User: The target is a PqqD family protein from Tistrella mobilis.

Target sequence: MENVGLITFTTEIRRNKDIIQTYVEDNLLLMNIISGKYFEFDCISAEIWEQISNEITVSDLITELTTRYEENASHLQDDVLEFLGFLAENGLIETNTPAGR

Starting minibinder: MRRRRRRFIYERVDDFDELIRAYLHAQGGTAPGDIVRRFRAALRRYRRRDDDDDDDDVLEELKKQFQELLKAIRKAAQ

In silico complex, binder last:
């Protein structure tokens, strides 16, 4: 049942395992060790990834990011949800949306 | 807004092996030193590990080789 479903504010997210990463300059470079897929994240995307190092809800993640970057929450929210969708689609995170929420 | 909204830049480039192949092609078909070979050896060690093995050293070596290879690739792409 681990497909990319609807990601909402109550969705819990966490990193998948077997991912290596390193910084080159300000960019975070990642590889799924098993699949061999390779990714490049800029500094903003990398900060989001760092916030996911422990399990976190989408709402808590957005709250932390709006505070850190003093950003308009409505614009940030859409960008974050799109990025989380990319992460889930490429097997970098797991998502769990509690039923009835 | 106090600052302009920054775009999130994130992409799946390709399989990492394809990145390596593009790098080797840009270098004229030869790899400087052992950098590609060392990464591939570290990757094979990680993938062959047993559940009972202490994989901290194997993972740290793979991370080191990953970083060294990526720095070389990005420098060549400038």
């Amino acid at each position: 049942m681990e497909n990319v479903g609807l990601i909402t504010f109550t969705t819990e997210i966490r990193r998948n395992k077997d991912i290596i990463q390193t910084y080159v300059e300000d960019n975070l470079l990642l590889m799924n060790i098993i699949s061999g897929k390779y990714f490049e994240f800029d500094c903003i995307s990398a900060e989001i990834w760092e916030q996911i190092s422990n399990e976190i809800t989408v709402s808590d993640l957005i709250t932390e990011l709006t505070t850190r970057y003093e950003e308009n929450a409505s614009h940030l929210q859409d960008d974050v949800l799109e990025f989380l969708g990319f992460l889930a689609e490429n097997g970098l995170i797991e998502t769990n949306t509690p039923a009835g929420r | 807004m106090r600052r302009r909204r920054r775009r999130f830049i994130y992409e799946r480039v390709d399989d990492f092996d394809e990145l390596i192949r593009a790098y080797l092609h840009a270098q004229g078909g030869t790899a400087p030193g052992d950098i590609v070979r060392r990464f591939r050896a570290a990757l094979r060690r990680y993938r062959r590990r047993d559940d009972d093995d202490d994989d901290d050293d194997v993972l740290e070596e793979l991370k080191k080789q990953f970083q060294e290879l990526l720095k070389a690739i990005r420098k060549a792409a400038q």

Model: All structures and binding outcomes here are computed predictions, not measurements.

User: Claim: the binder mutant Y10→R, F66→L is predicted to bind better than the start. Agree or disagree?

Model: Disagree; it is predicted to bind far worse. F66, in the binder's third helix, lies against target I20, Q21, T22, L29, L30, M31 and Y38, whereas the smaller leucine reaches only M31. On the binder's strand, R10 trades target F41, F83 and F86 for a salt bridge with D42. Either loss could be responsible, and the start remains the incumbent.

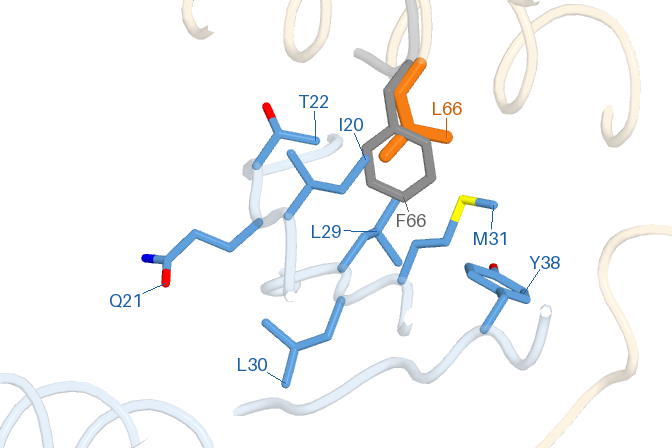
F66→L near target I20, M31 and Y38, with the old side chain gray, the new orange and target residues blue. In every panel, a dashed line is a polar contact in that particular model; the discussion ignores those that don't recur across predictions.

User: Do L19→N, L59→E and L62→Q leave predicted binding intact?

Model: No, they impair it severely. Binder L19 normally covers target Y38, and L62 covers I20 and I33, which binder L59 grazes. The mutant cannot be placed reliably, probably because polar groups suit these greasy surfaces poorly.

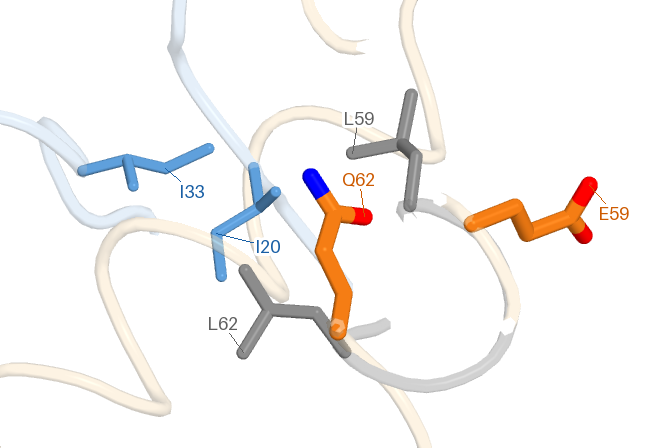
L62→Q and L59→E beside target I20 and I33.

User: Are I9→A, D15→P and L62→I expected to enhance or reduce affinity?

Model: They are expected to reduce it. Binder positions 9 and 62 keep their contacts, but binder D14 loses its backbone hydrogen bond to target Y38. The adjacent proline may distort the strand.

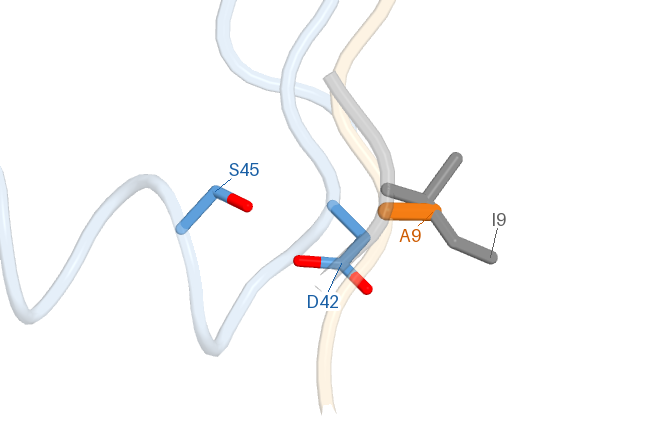
I9→A beside target D42 and S45.

User: Do L43→M and L70→V reduce modelled binding?

Model: No, it holds, and the incumbent stays. Binder M43 adds target I33 to its contact with M31, while the shorter V70 keeps target L29 but releases Y38.

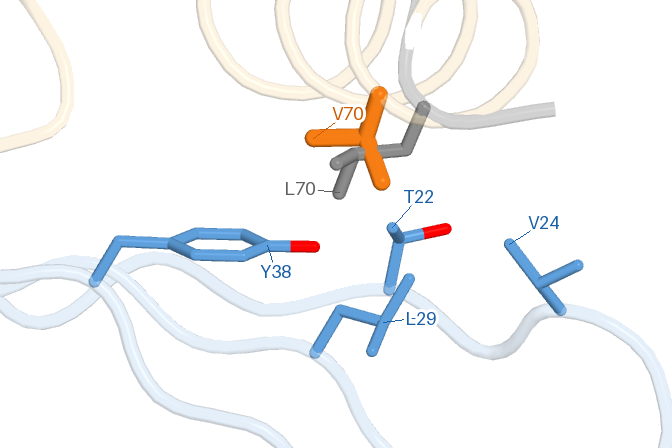
L70→V near target L29 and Y38.

User: Would Y10→H with D14→S be a predicted gain or loss?

Model: Neither one. Histidine gives up target F41, F83 and F86, and serine loses the backbone bond to target Y38. The contacts do not explain why this is tolerated.

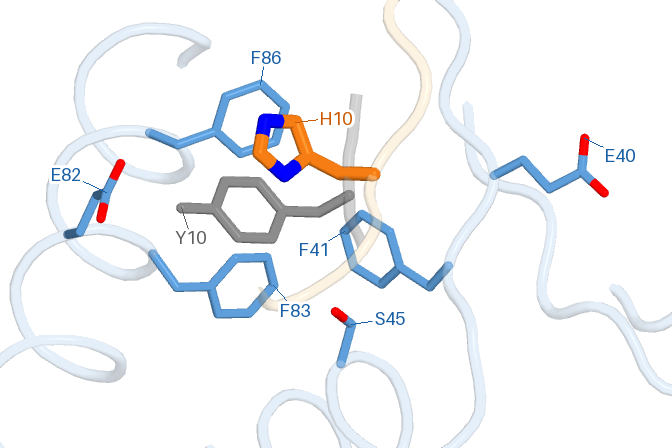
Y10→H near target F41, F83 and F86.

User: Claim: R6→N, F8→P and F16→M improve predicted binding. Agree or disagree?

Model: Disagree; it's about equal. Binder R6 hardly meets the target, and M16 preserves the contacts with target M31, G36 and Y38. Proline withdraws the binder's loop from target I44, I48, D79, V80 and F83, at surprisingly little net cost.

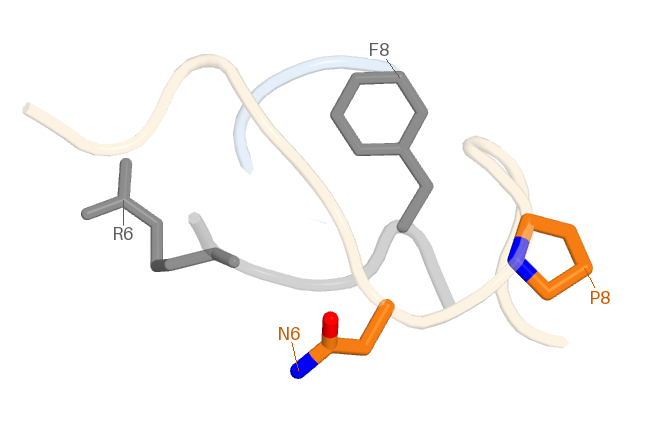
F8→P and R6→N, with no target residue close enough to draw.

User: Do Y10→I and F66→I leave modelled binding intact?

Model: No, they weaken it greatly. Binder I10 still touches the target's phenylalanines, but I66 retains only target M31, and binder I9 loses backbone bonds to target D42 and S45. Removing the ring at 66 is a plausible cause, though it is not tested alone.

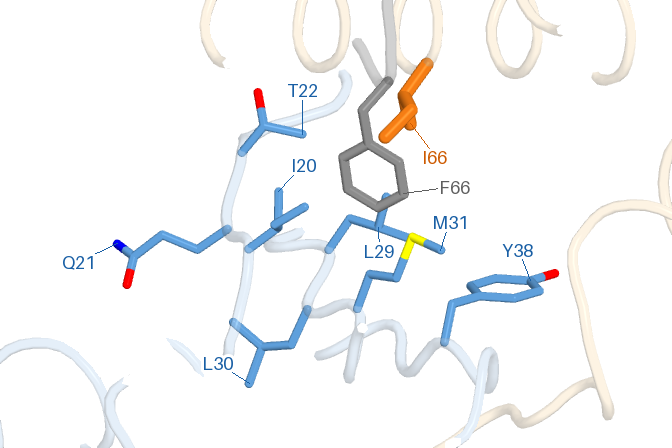
F66→I near target I20, M31 and Y38.

User: Is L62→F with Q67→N expected to be affinity-enhancing or affinity-reducing?

Model: Expected to be strongly reducing, with no dependable binding mode. Phenylalanine may crowd target I20 and I33, where leucine fits, and asparagine may be too short for glutamine's hydrogen bond to target T22.

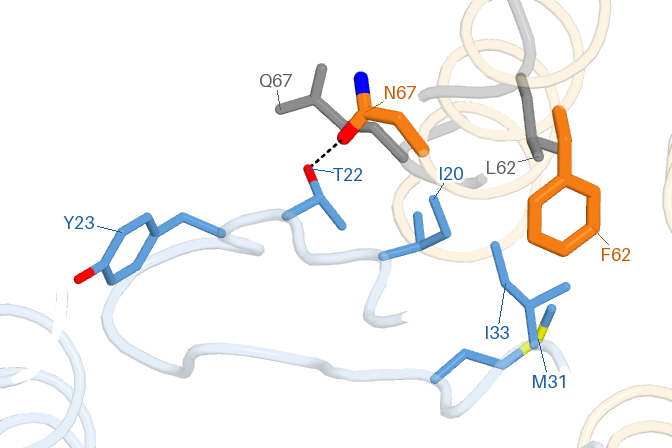
L62→F and Q67→N near target I20, T22 and I33.

User: Do D15→N and F66→R reduce predicted binding?

Model: Yes, sharply, and the binder's placement becomes uncertain. Binder D15 only brushes target G36 and K37, so the likelier cause is putting a charge into the largely hydrophobic site of binder F66.

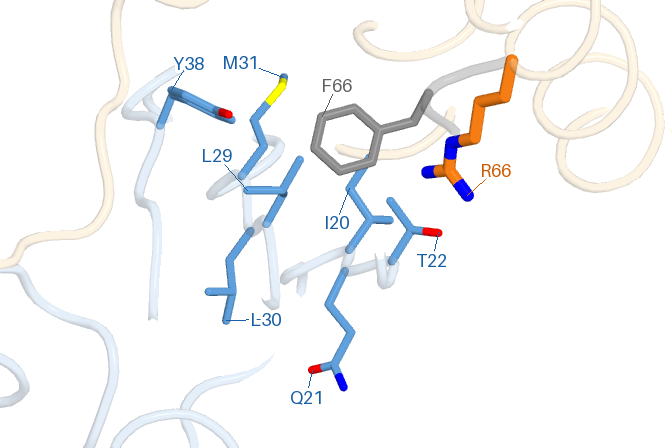
F66→R near target I20, L29 and M31.

User: Would R49→K, L59→G and F66→Y be a gain or a loss?

Model: A large predicted loss, with no trustworthy complex to inspect. Tyrosine's hydroxyl may not fit the F66 site, glycine may loosen the binder's third helix, and lysine may alter the salt bridge to target D18.

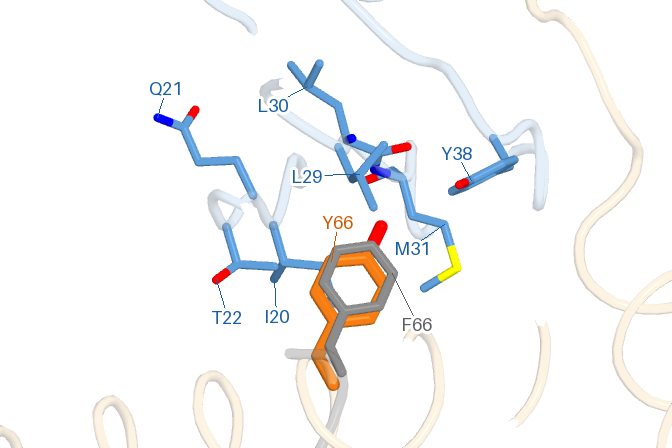
F66→Y near target Q21, L29 and M31.

User: Claim: the F8→W, I9→A, L70→I mutant is predicted to beat the incumbent. Agree or disagree?

Model: Agree, its predicted binding is better, and it becomes the incumbent. Binder W8 stays against target I44 and I48, gaining S45 and losing F83. Binder A9 keeps the backbone bonds to target D42 and S45, which need no large side chain. Binder I70 adds target T22 to L29 and Y38. No single substitution can claim the credit.

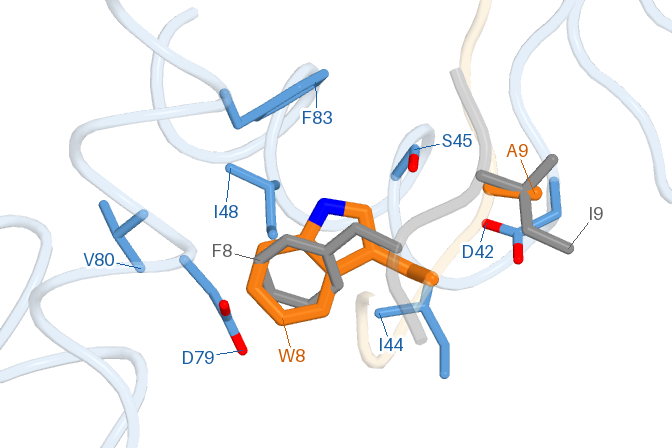
F8→W and I9→A near target D42, I44, S45 and I48.

User: Do W8→F, A9→V and R47→A leave this incumbent's predicted binding intact?

Model: No, they impair it. Binder F8 regains target F83 but loses S45 and V80, while valine keeps the backbone bonds. Alanine removes the hydrogen bond from binder R47 to the backbone of target I33, possibly loosening the second helix's hold.

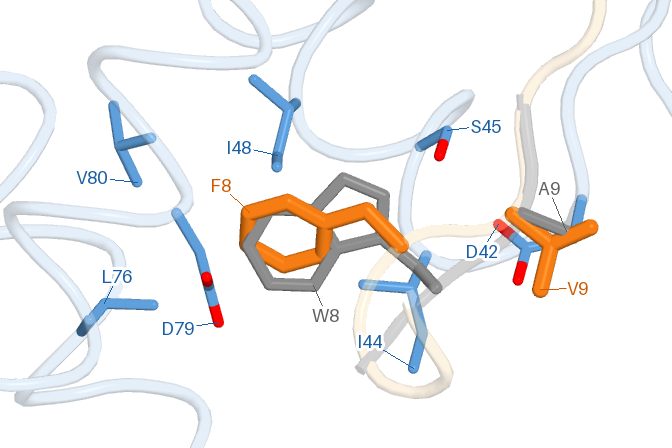
W8→F and A9→V near target D42, I44 and V80.

User: Should L19→Y, L59→F and F66→Q be expected to raise or lower affinity?

Model: They are expected to lower it greatly, and no convincing arrangement emerges. Glutamine replaces the ring against target I20 and M31 with a polar group, and the new aromatics may crowd target Y38 and I33.

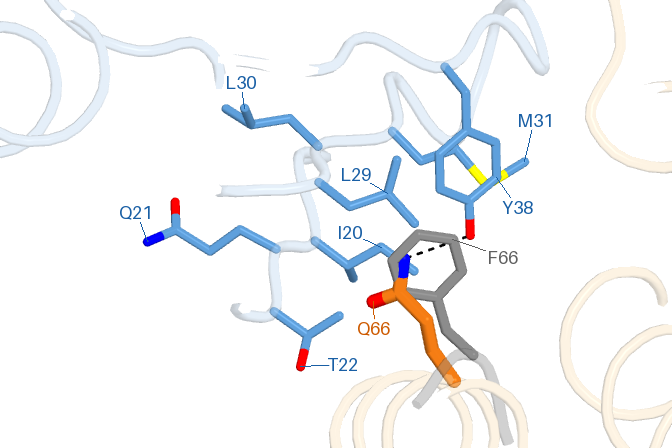
F66→Q near target I20, T22 and M31.

User: Do F16→Y and Y46→F reduce computed binding?

Model: Yes, heavily, leaving the docking unresolved. Binder position 46 loses the hydroxyl suited to bonding with target D18, while position 16 gains one where it rests on target M31 and Y38. Either could matter.

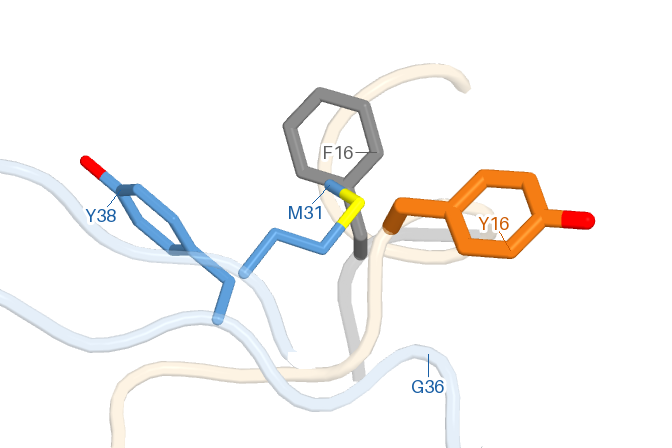
F16→Y beside target M31, G36 and Y38.

User: Would R47→N with L59→K be a gain or a loss?

Model: A predicted loss. Lysine gains a hydrogen bond to the backbone of target K17, but asparagine loses the one to target I33, and binder L43 leaves target M31. This echoes the mutant carrying R47→A, suggesting that arginine's reach helps.

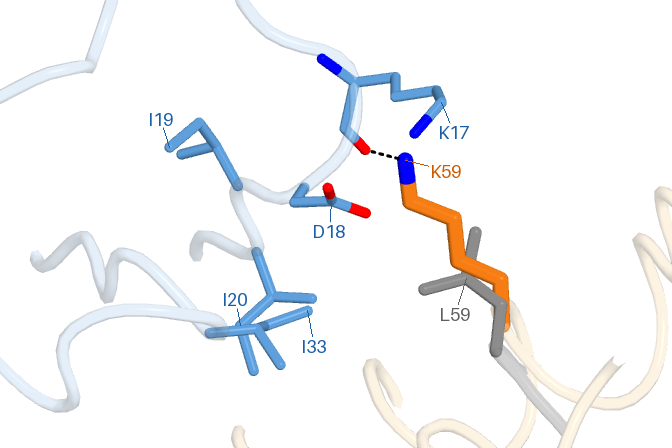
L59→K near target K17, I20 and I33.

User: Claim: E11→R with F16→Y improves predicted binding. Agree or disagree?

Model: Disagree; it is far worse. Arginine forms a salt bridge with target E40, but tyrosine shifts from target M31 to L29 and loses the backbone bond to G36. Binder D14 and L19 also lose their hold on target Y38. Both mutants carrying F16→Y fare badly, which casts suspicion on the hydroxyl.

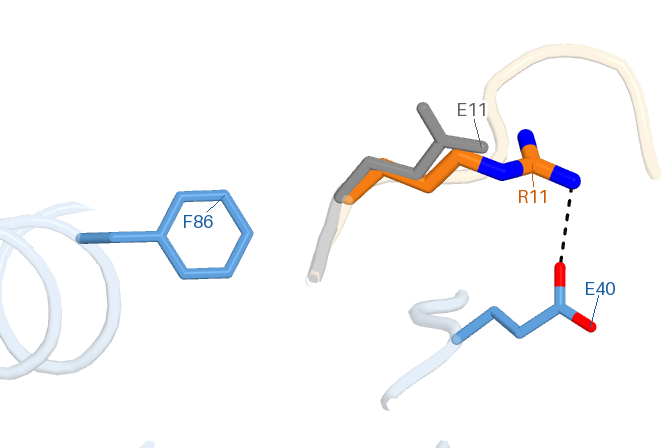
E11→R near target E40 and F86.

User: Do W8→F and R12→L leave modelled binding intact?

Model: Yes, and they improve it, making this the incumbent. Binder F8 recovers target F83 while keeping tryptophan's other contacts. Leucine touches target K37, F39 and F86 as arginine does, but plausibly suits the aromatic rings better and avoids a positive charge beside K37. The two contributions are not separated.

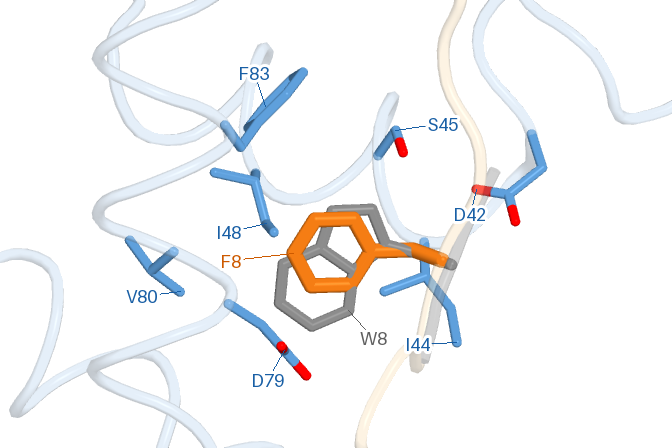
W8→F near target I44, I48 and F83.

User: Are Y10→E and L43→M expected to enhance or reduce affinity?

Model: They are expected to reduce it greatly. Glutamate abandons target F41, F83 and F86, and binder A9 loses its backbone bonds to target D42. Methionine again adds target I33, as in the tolerated earlier mutant, so the negative charge near target E40 is the likelier problem.

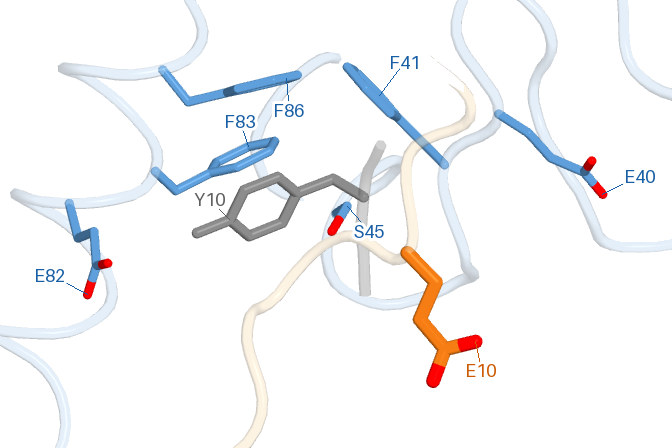
Y10→E near target E40, F41, F83 and F86.

User: Which design is best overall?

Model: The incumbent carrying I9→A, R12→L and L70→I, with F8 restored. It is predicted to bind better than the start, with a confidently modelled interface.

Final sequence: MRRRRRRFAYELVDDFDELIRAYLHAQGGTAPGDIVRRFRAALRRYRRRDDDDDDDDVLEELKKQFQELIKAIRKAAQ

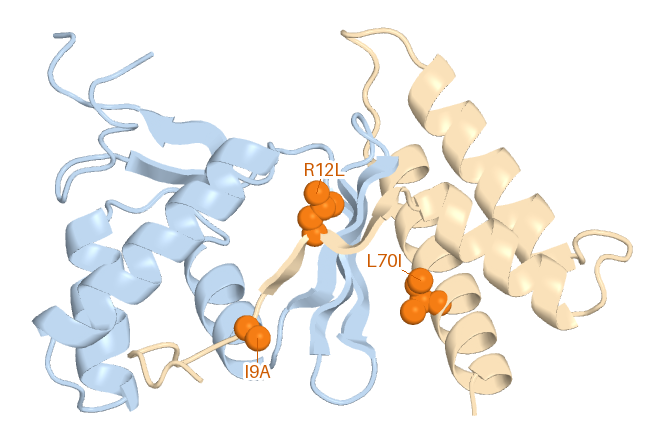
The final complex, with the target pale blue, the binder pale orange and side chains that differ from the start as orange spheres.

User: What does this target want from a binder?

Model: The predictions favor a binder whose backbone pairs with target Y38, E40 and D42, with hydrophobic side chains alongside. In the best design, binder F8 meets target I44, I48 and F83, alanine suffices at 9, and binder L12 covers target F39 and F86. Position 10 takes tyrosine or histidine, while mutants with a charge there fare badly.

On the binder's helices, they favor F66 against target I20, L29 and M31, F16 against target M31 and Y38, and aliphatic residues at 19, 62 and 70. Binder Y46 and R47 add hydrogen bonds to target D18 and I33.

Because the substitutions come in groups, these preferences are inferences. They argue against tyrosine at 16, shortening R47 and, most consistently, replacing F66.